# Mutating a nanobody against a WYL domain-containing protein

The target is a WYL domain-containing protein from Pseudomonadota, or possibly one domain of it.

Target sequence: MNYAQEQRLRFIDCMLVYYGRIGRKEVCDFFAVSGPTATRDFRLYSEVAPDNLVMDRASKAWIKSARFKRVYQ

Starting nanobody, numbered sequentially along the chain: QVQLVESGGGLVQAGGSLRLSCAASGSNVSDIPVGWYRQAPGKQRDFLAVIMPLGTILYADSVKGRFTISRDNAKNTAYLQMNSLKVEDTAVYYCAALVDLGEFIRYWGQGTQVTVSS

This is the structural model for those sequences.
């Protein structure tokens, strides 16, 4: 995992803590990265913290799970 | 309803430093992600740094170690300290605030020009 990707994972973690949700579009727009890049970011985040995310299929956003535990400090 | 006003830009020689300010109103900088971006002529707007409500700070790889984001909650102001400036740092610098009202809304300032001469 490179520095840029780690920063995006920290962002995902923080947005889940503060707002309770985060989508692919927000990562793309915030960091100016491609859709496939943001998809890989969420996949890696889910590998690090498999119990943290629940997909809301209606909004296509990831929602903080009841078992959420902060990955980054 | 959030308003952001950037200041502190100007002309500086390469190797020099500048401190940009982003004065906010309509929301507290401690309650929302506040970040800095820049846009050079003919280029896309680039992410530089963000400070999150809980204190987490993130940097773009291109500015890590040279730029420092901070905030002063009493003055409701975010800052970008830019050191070791290079000609390629020449751009209009924008601060932005990210608000979640069910759909993330980003408010932008008007921008402040930074020109780095060789």
């Amino acid at each position: 995992m490179n520095y840029a990707q780690e920063q995006r994972l920290r962002f995902i973690d923080c947005m889940l803590v503060y707002y309770g949700r985060i989508g692919r579009k927000e990562v793309c727009d915030f960091f100016a990265v491609s859709g496939p890049t943001a998809t890989r970011d969420f996949r890696l985040y889910s590998e690090v913290a498999p119990d943290n995310l629940v997909m809301d299929r209606a909004s296509k956003a990831w929602i903080k799970s009841a078992r959420f535990k902060r990955v980054y400090q | 309803q959030v308003q952001l006003v950037e200041s502190g830009g100007g002309l500086v020689q390469a190797g020099g430093s500048l401190r940009l300010s982003c004065a906010a109103s309509g929301s507290n900088v401690s309650d929302i992600p506040v970040g800095w971006y820049r846009q050079a002529p003919g280029k896309q707007r680039d992410f530089l740094a963000v400070i999150m409500p809980l204190g987490t700070i993130l940097y773009a790889d291109s500015v890590k170690g040279r730029f420092t984001i901070s905030r002063d909650n009493a003055k409701n102001t975010a800052y970008l300290q830019m050191n070791s400036l290079k000609v390629e740092d020449t751009a209009v610098y924008y601060c932005a605030a990210l608000v979640d009202l069910g759909e993330f809304i980003r408010y932008w300032g008007q921008g402040t020009q930074v020109t780095v001469s060789s």

None of these binders was made or tested; all structures and binding effects are predictions.

## Design 1: D to E at position 31, G to L at 102, F to V at 104

These mutations yield a binder predicted to grip the target far less firmly than the starting design, which remains the current lead. Originally, F104 in the binder's CDR3 loop lies against target M15, Y19, R21, I22 and E26, while binder D31 and G102 make backbone hydrogen bonds to target Y18 and R21. The variant cannot be placed reliably, so we can only suspect that valine is too small to replace the ring.

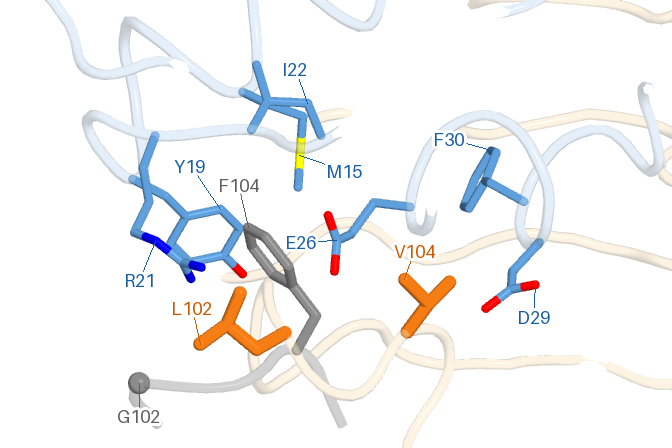
F to V at 104 and G to L at 102, overlaid on the earlier pose, with old side chains gray, new ones orange, and target M15, Y19, R21, E26 and neighbors blue. In every panel, a dashed line is a polar contact in that particular model; the description keeps to bonds found in a majority of the models.

## Design 2: D to N at position 31, L to Y at 58, Y to M at 59

This combination is flagged for a large predicted affinity loss. In the current lead, CDR2's L58 nestles against target Q7, R10 and F11, and binder D31 and Y59 make backbone hydrogen bonds to target Y18 and Y3. Tyrosine may fit the leucine site poorly, but there is no trustworthy pose to inspect.

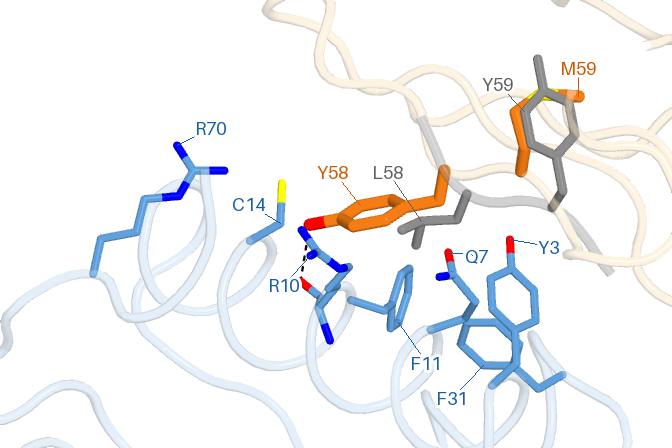
L to Y at 58 and Y to M at 59, near target Y3, Q7, R10 and F11.

## Design 3: I to N at position 32, M to L at 52, T to I at 56

This variant's predicted grip is much tighter, and it becomes the current lead. In CDR2, L52 keeps methionine's contacts with target F11 and C14 but lets go of M15. Binder I56 stays against C14 while giving up threonine's hydrogen bond to target R70. Binder position 32 only grazes target Y19, before and after. Nonpolar side chains may suit this hydrophobic helix face, although no single mutation can take the credit.

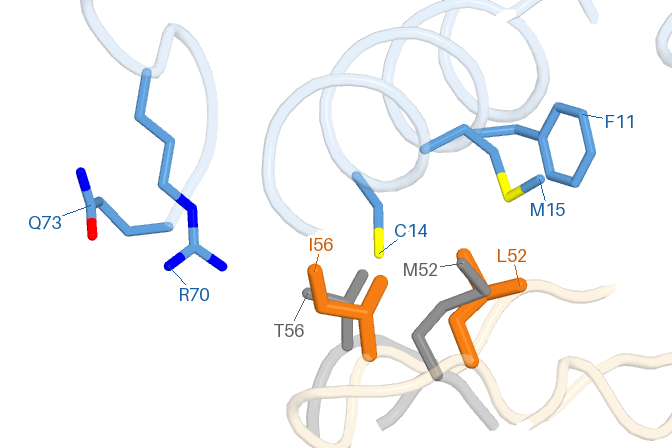
M to L at 52 and T to I at 56, near target F11, C14, M15 and R70.

## Design 4: L to V at position 52, R to N at 106

With these mutations, the complex is expected to form far less readily. The shorter V52 hardly reaches target F11 and C14. In CDR3, N106 loses arginine's hydrogen bond to the backbone of target D29. Lost reach at either site could explain the drop.

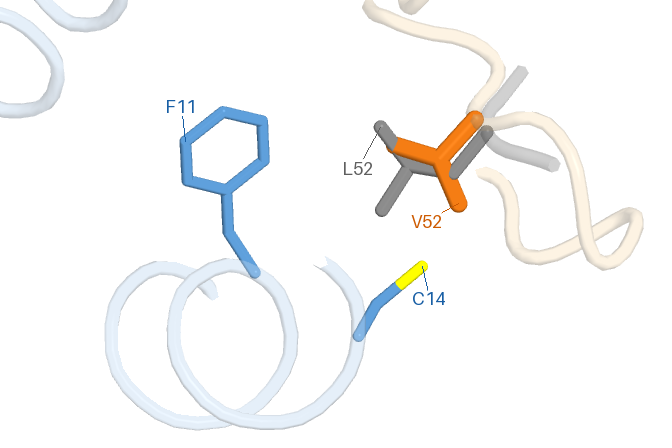
L to V at 52, beside target F11 and C14.

## Design 5: V to Y at position 50, Y to L at 59, G to D at 102

The resulting binder is modelled as holding on far less firmly. Y50 keeps valine's contact with target F30 and adds a hydrogen bond to its backbone, while binder positions 59 and 102 retain their backbone bonds. Elsewhere, binder D31 and D100 lose interactions with target Y19, though L98 and L101 gain some. These mixed changes do not clearly explain the loss.

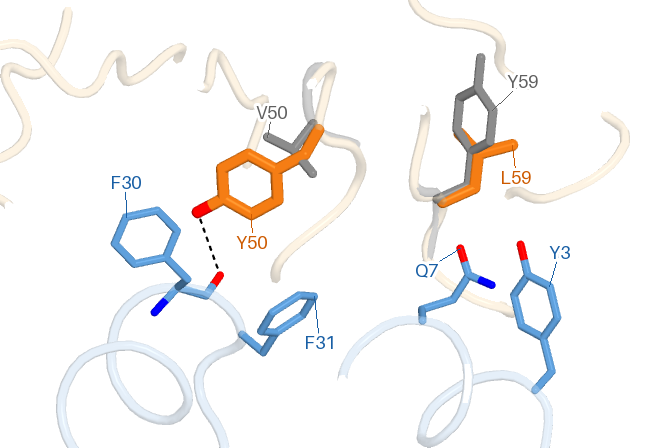
V to Y at 50 and Y to L at 59, near target Y3, Q7, F30 and F31.

## Design 6: L to G at position 54, L to R at 101

The prediction flags an affinity gain, making this the current lead. CDR2's L54 rests against target V17 and Y18, whereas glycine merely brushes Y18. Binder position 101 has no lasting contact either way. Removing exposed leucines or freeing the loop might help, but the contacts leave the gain unexplained.

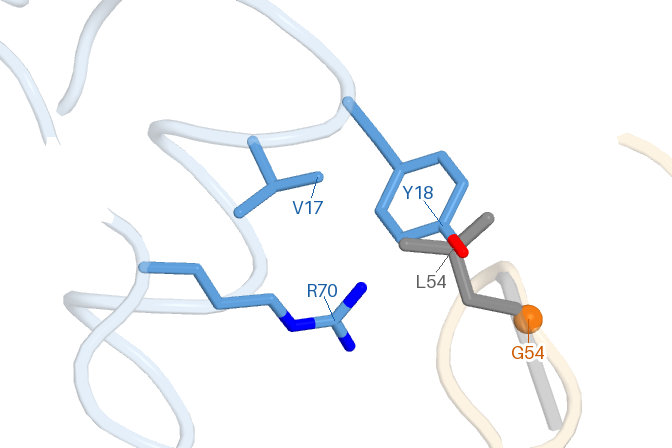
L to G at 54, near target V17, Y18 and R70.

## Design 7: P to E at position 33, I to L at 56, E to G at 103

The computed grip is looser than the current lead's. In CDR1, E33 extends proline's contact with target Y19 to M15 and F30 and hydrogen-bonds to Y19. Binder L56 adds target R10, and position 103 stays peripheral. Placing a charge among largely nonpolar residues may be costly, and binder D31 and G102 also lose backbone hydrogen bonds.

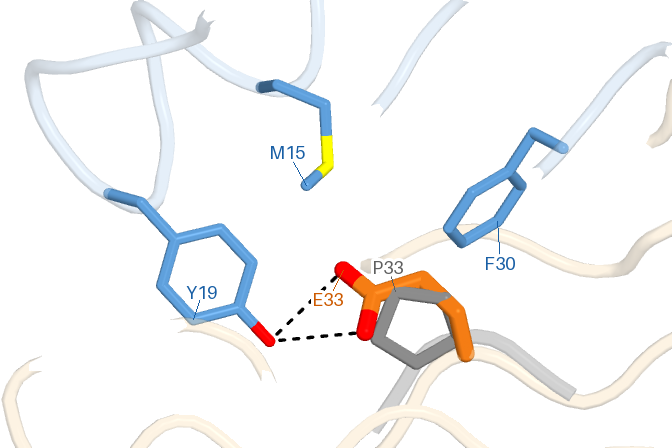
P to E at 33, beside target M15, Y19 and F30.

## Design 8: P to V at position 33, L to M at 98, F to G at 104

After these mutations, the complex is predicted to form less readily. G104 trades the ring's broad packing for a backbone hydrogen bond to target E26, and binder D100 loses its salt bridge to target R21. Binder M98 now reaches target M15 and Y19, and V33 adds target F30, perhaps partly compensating for the missing ring.

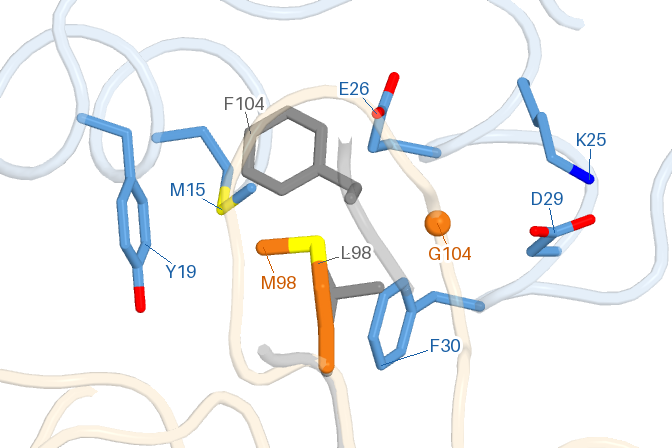
F to G at 104 and L to M at 98, with the old binder overlaid on the new pose, near target M15, Y19, E26 and F30.

## Design 9: L to R at position 52, R to K at 106

This pair yields a binder expected to grip far less firmly. In the current lead, L52 meets target F11 and C14, and R106 engages target D29 and F30. No reliable placement emerges for the variant, but a long, charged arginine plausibly suits the nonpolar site at 52 poorly.

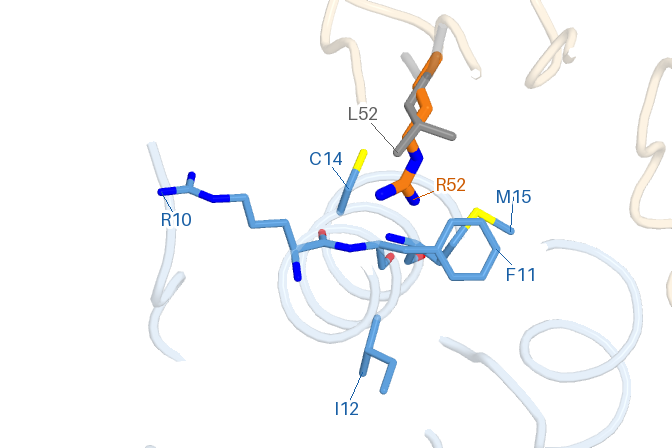
L to R at 52, overlaid on the earlier pose, near target F11, C14 and M15.

## Design 10: V to M at position 34, E to Y at 103

Here the flag is a predicted affinity gain, and both mutations join the current lead. Neither residue at CDR1 position 34 makes steady target contact, and Y103, like the glutamate it replaces, only skims target R21. Binder D31 and G102 even lose backbone hydrogen bonds. The benefit may be indirect, since the contacts do not account for it.

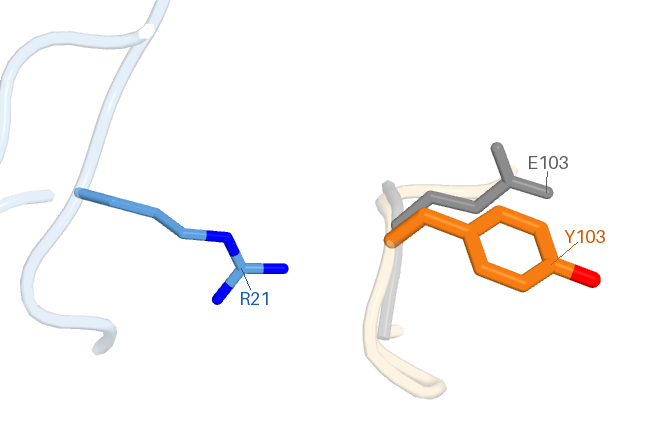
E to Y at 103, beside target R21.

## Design 11: D to E at position 100, F to L at 104

The modelled grip is much looser. E100 still touches target Y19 but loses the salt bridge to R21, despite keeping its charge. Binder L104 retains target Y19 and E26 but no longer covers M15 or R21. This part of CDR3 seems to depend on shape as well as chemistry.

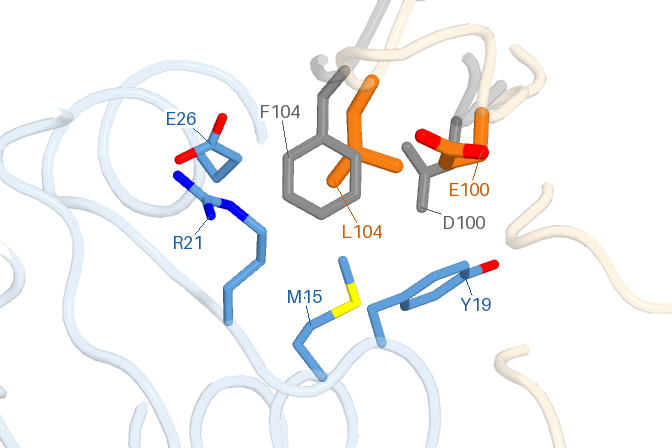
D to E at 100 and F to L at 104, near target M15, Y19, R21 and E26.

## Design 12: L to T at position 52, I to V at 56

With both mutations, the complex is expected to form much less readily. T52 keeps target C14 but loses F11, and V56 scarcely reaches C14, where isoleucine sits snugly. Shrinking both CDR2 side chains probably leaves the helix face poorly covered.

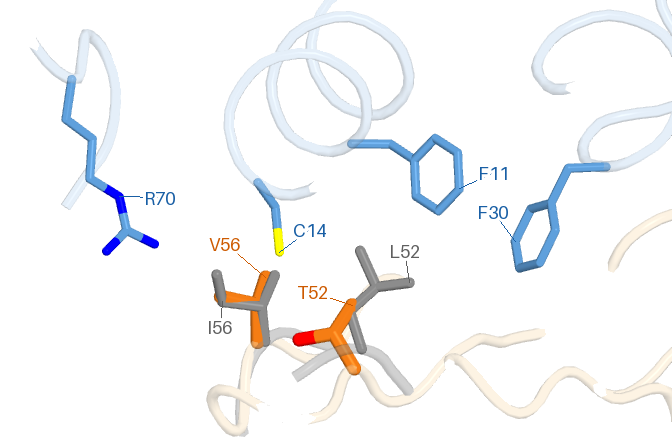
L to T at 52 and I to V at 56, near target F11, C14 and R70.

## Design 13: L to Q at position 52, Y to W at 59

These mutations give a binder predicted to hold far less firmly. Polar Q52 touches target C14 but not F11. Binder W59 keeps the backbone hydrogen bond to target Q7 and adds one to Y3. Lost nonpolar contact at 52 is a plausible cause, though tryptophan's bulk cannot be excluded.

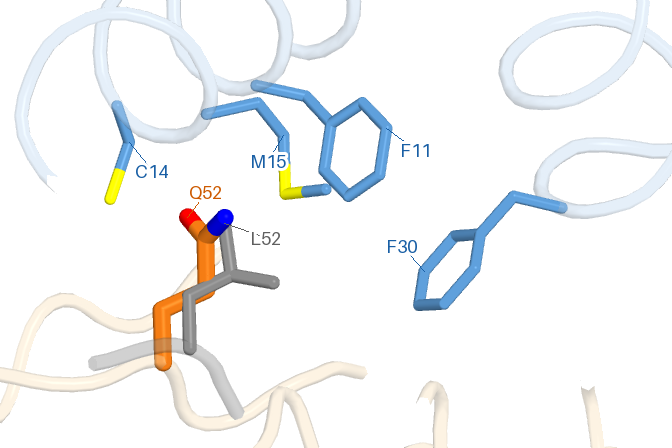
L to Q at 52, near target F11, C14, M15 and F30.

## Design 14: I to L at position 57, L to Y at 58

This pair is flagged for a large computed affinity loss. Binder position 57 remains marginal. Y58 keeps target Q7, R10 and F11 and hydrogen-bonds to R10's backbone, but loses F31, while binder Y59 loses its bond to Q7. Together with design 2, this suggests that tyrosine fits here less well than leucine.

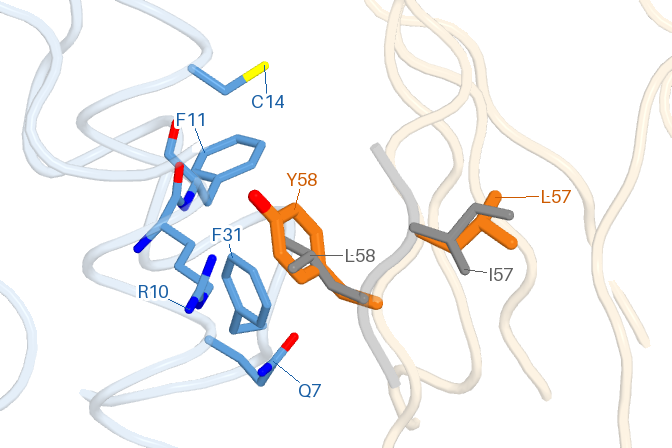
I to L at 57 and L to Y at 58, near target Q7, R10, F11 and F31.

## Design 15: P to A at position 53, G to P at 102

This variant's predicted grip is far looser. CDR2's P53 spans target Y18 and Y19, whereas alanine meets only Y18. Binder P102 restores a backbone hydrogen bond to target R21. Because proline restricts the backbone, either mutation could also change its loop's preferred shape.

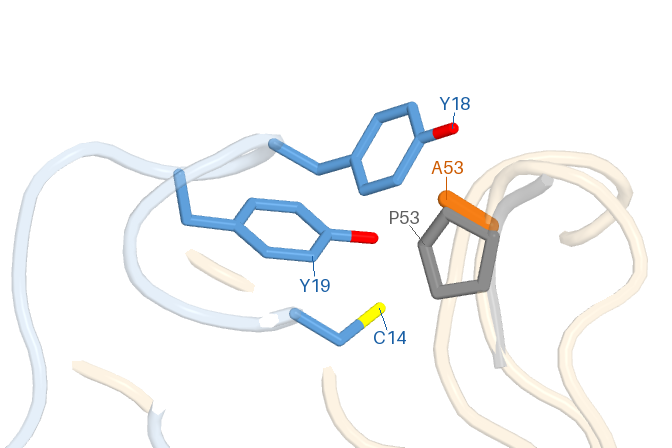
P to A at 53, near target C14, Y18 and Y19.

## Design 16: L to P at position 52, I to T at 56

Mutated this way, the binder is predicted to form its complex far less readily. P52 loses target F11, and T56 leaves target C14 for R10 and a hydrogen bond to the backbone of Q73. The new polar contact apparently does not repay the lost packing.

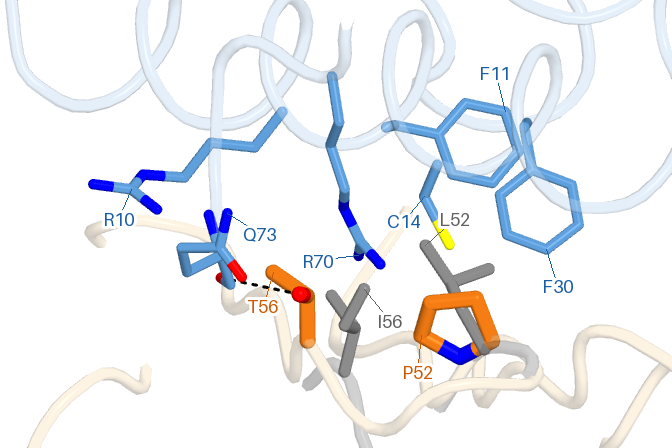
L to P at 52 and I to T at 56, near target R10, F11, C14 and Q73.

## Design 17: P to T at position 33, L to F at 52, G to A at 54

These mutations yield a less firm modelled grip. F52 keeps target F11 and C14 and adds M15 and Y18. Binder T33 hydrogen-bonds to target Y19, and A54 settles against Y18. However, binder P53 loses both tyrosines and V50 loses target F30, so the larger ring may gain contact at its neighbors' expense.

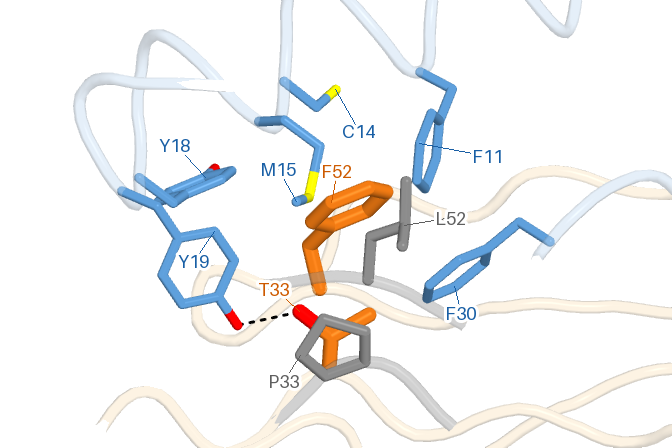
P to T at 33 and L to F at 52, near target F11, C14, M15, Y18, Y19 and F30.

## Design 18: L to I at position 52, I to N at 56

The prediction flags a large affinity loss. I52 still meets target F11 and C14, and N56 keeps C14 while adding a hydrogen bond to target R70. The contacts alone do not explain the result; isoleucine's different branching or the cost of stripping water from asparagine might.

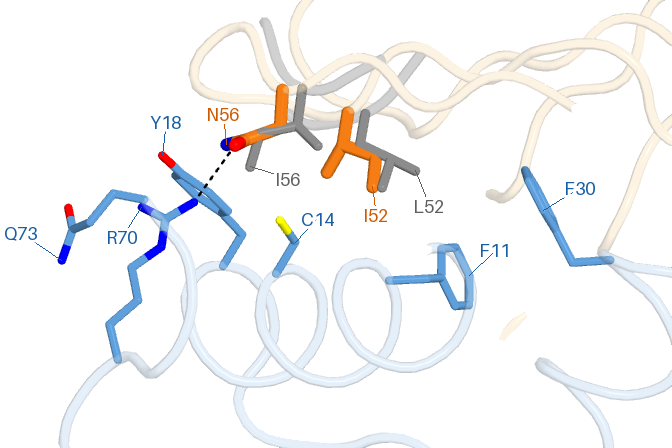
L to I at 52 and I to N at 56, near target F11, C14 and R70.

## The final design

Design 10 is the best overall, with much stronger predicted binding than the start. It carries I to N at position 32, V to M at 34, M to L at 52, L to G at 54, T to I at 56, L to R at 101 and E to Y at 103.

Final sequence: QVQLVESGGGLVQAGGSLRLSCAASGSNVSDNPMGWYRQAPGKQRDFLAVILPGGIILYADSVKGRFTISRDNAKNTAYLQMNSLKVEDTAVYYCAALVDRGYFIRYWGQGTQVTVSS

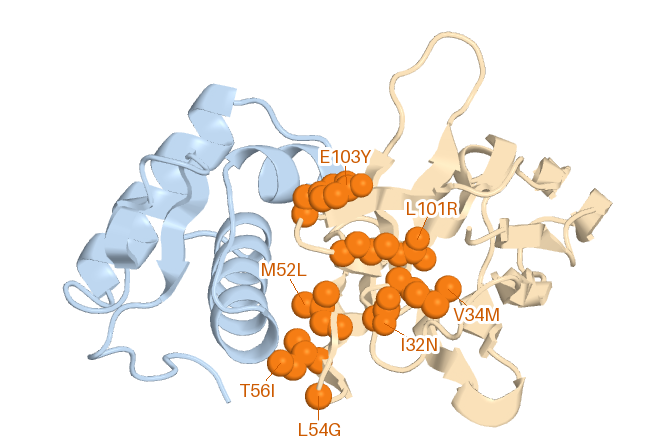
The final complex, with the target pale blue, the binder pale orange and the mutated side chains as orange spheres.

## What this target wants from a binder

The predictions favor medium-sized nonpolar side chains in CDR2: L52 against target F11 and C14, I56 against C14, and L58 against Q7, R10, F11 and F31. In CDR3, they favor aromatic F104 across target M15, Y19, R21 and E26, and the short acidic D100 paired with R21.

Around this core, binder prolines 33 and 53 meet target Y19. Binder Y37, V50, L98 and R106 surround target F30, with the long arginine also reaching the backbone of target D29. In the framework, F47 meets target F31, while D61 and K64 meet target Y3.

The predictions disfavor designs with smaller, polar or charged residues at 52, smaller or polar ones at 56, tyrosine at 58, or no ring at 104. Added hydrogen bonds often fail to rescue disturbed packing, and there appears to be more freedom at positions with little target contact, such as 32, 34, 101 and 103. Because every design combines mutations, these preferences for individual positions remain inferences.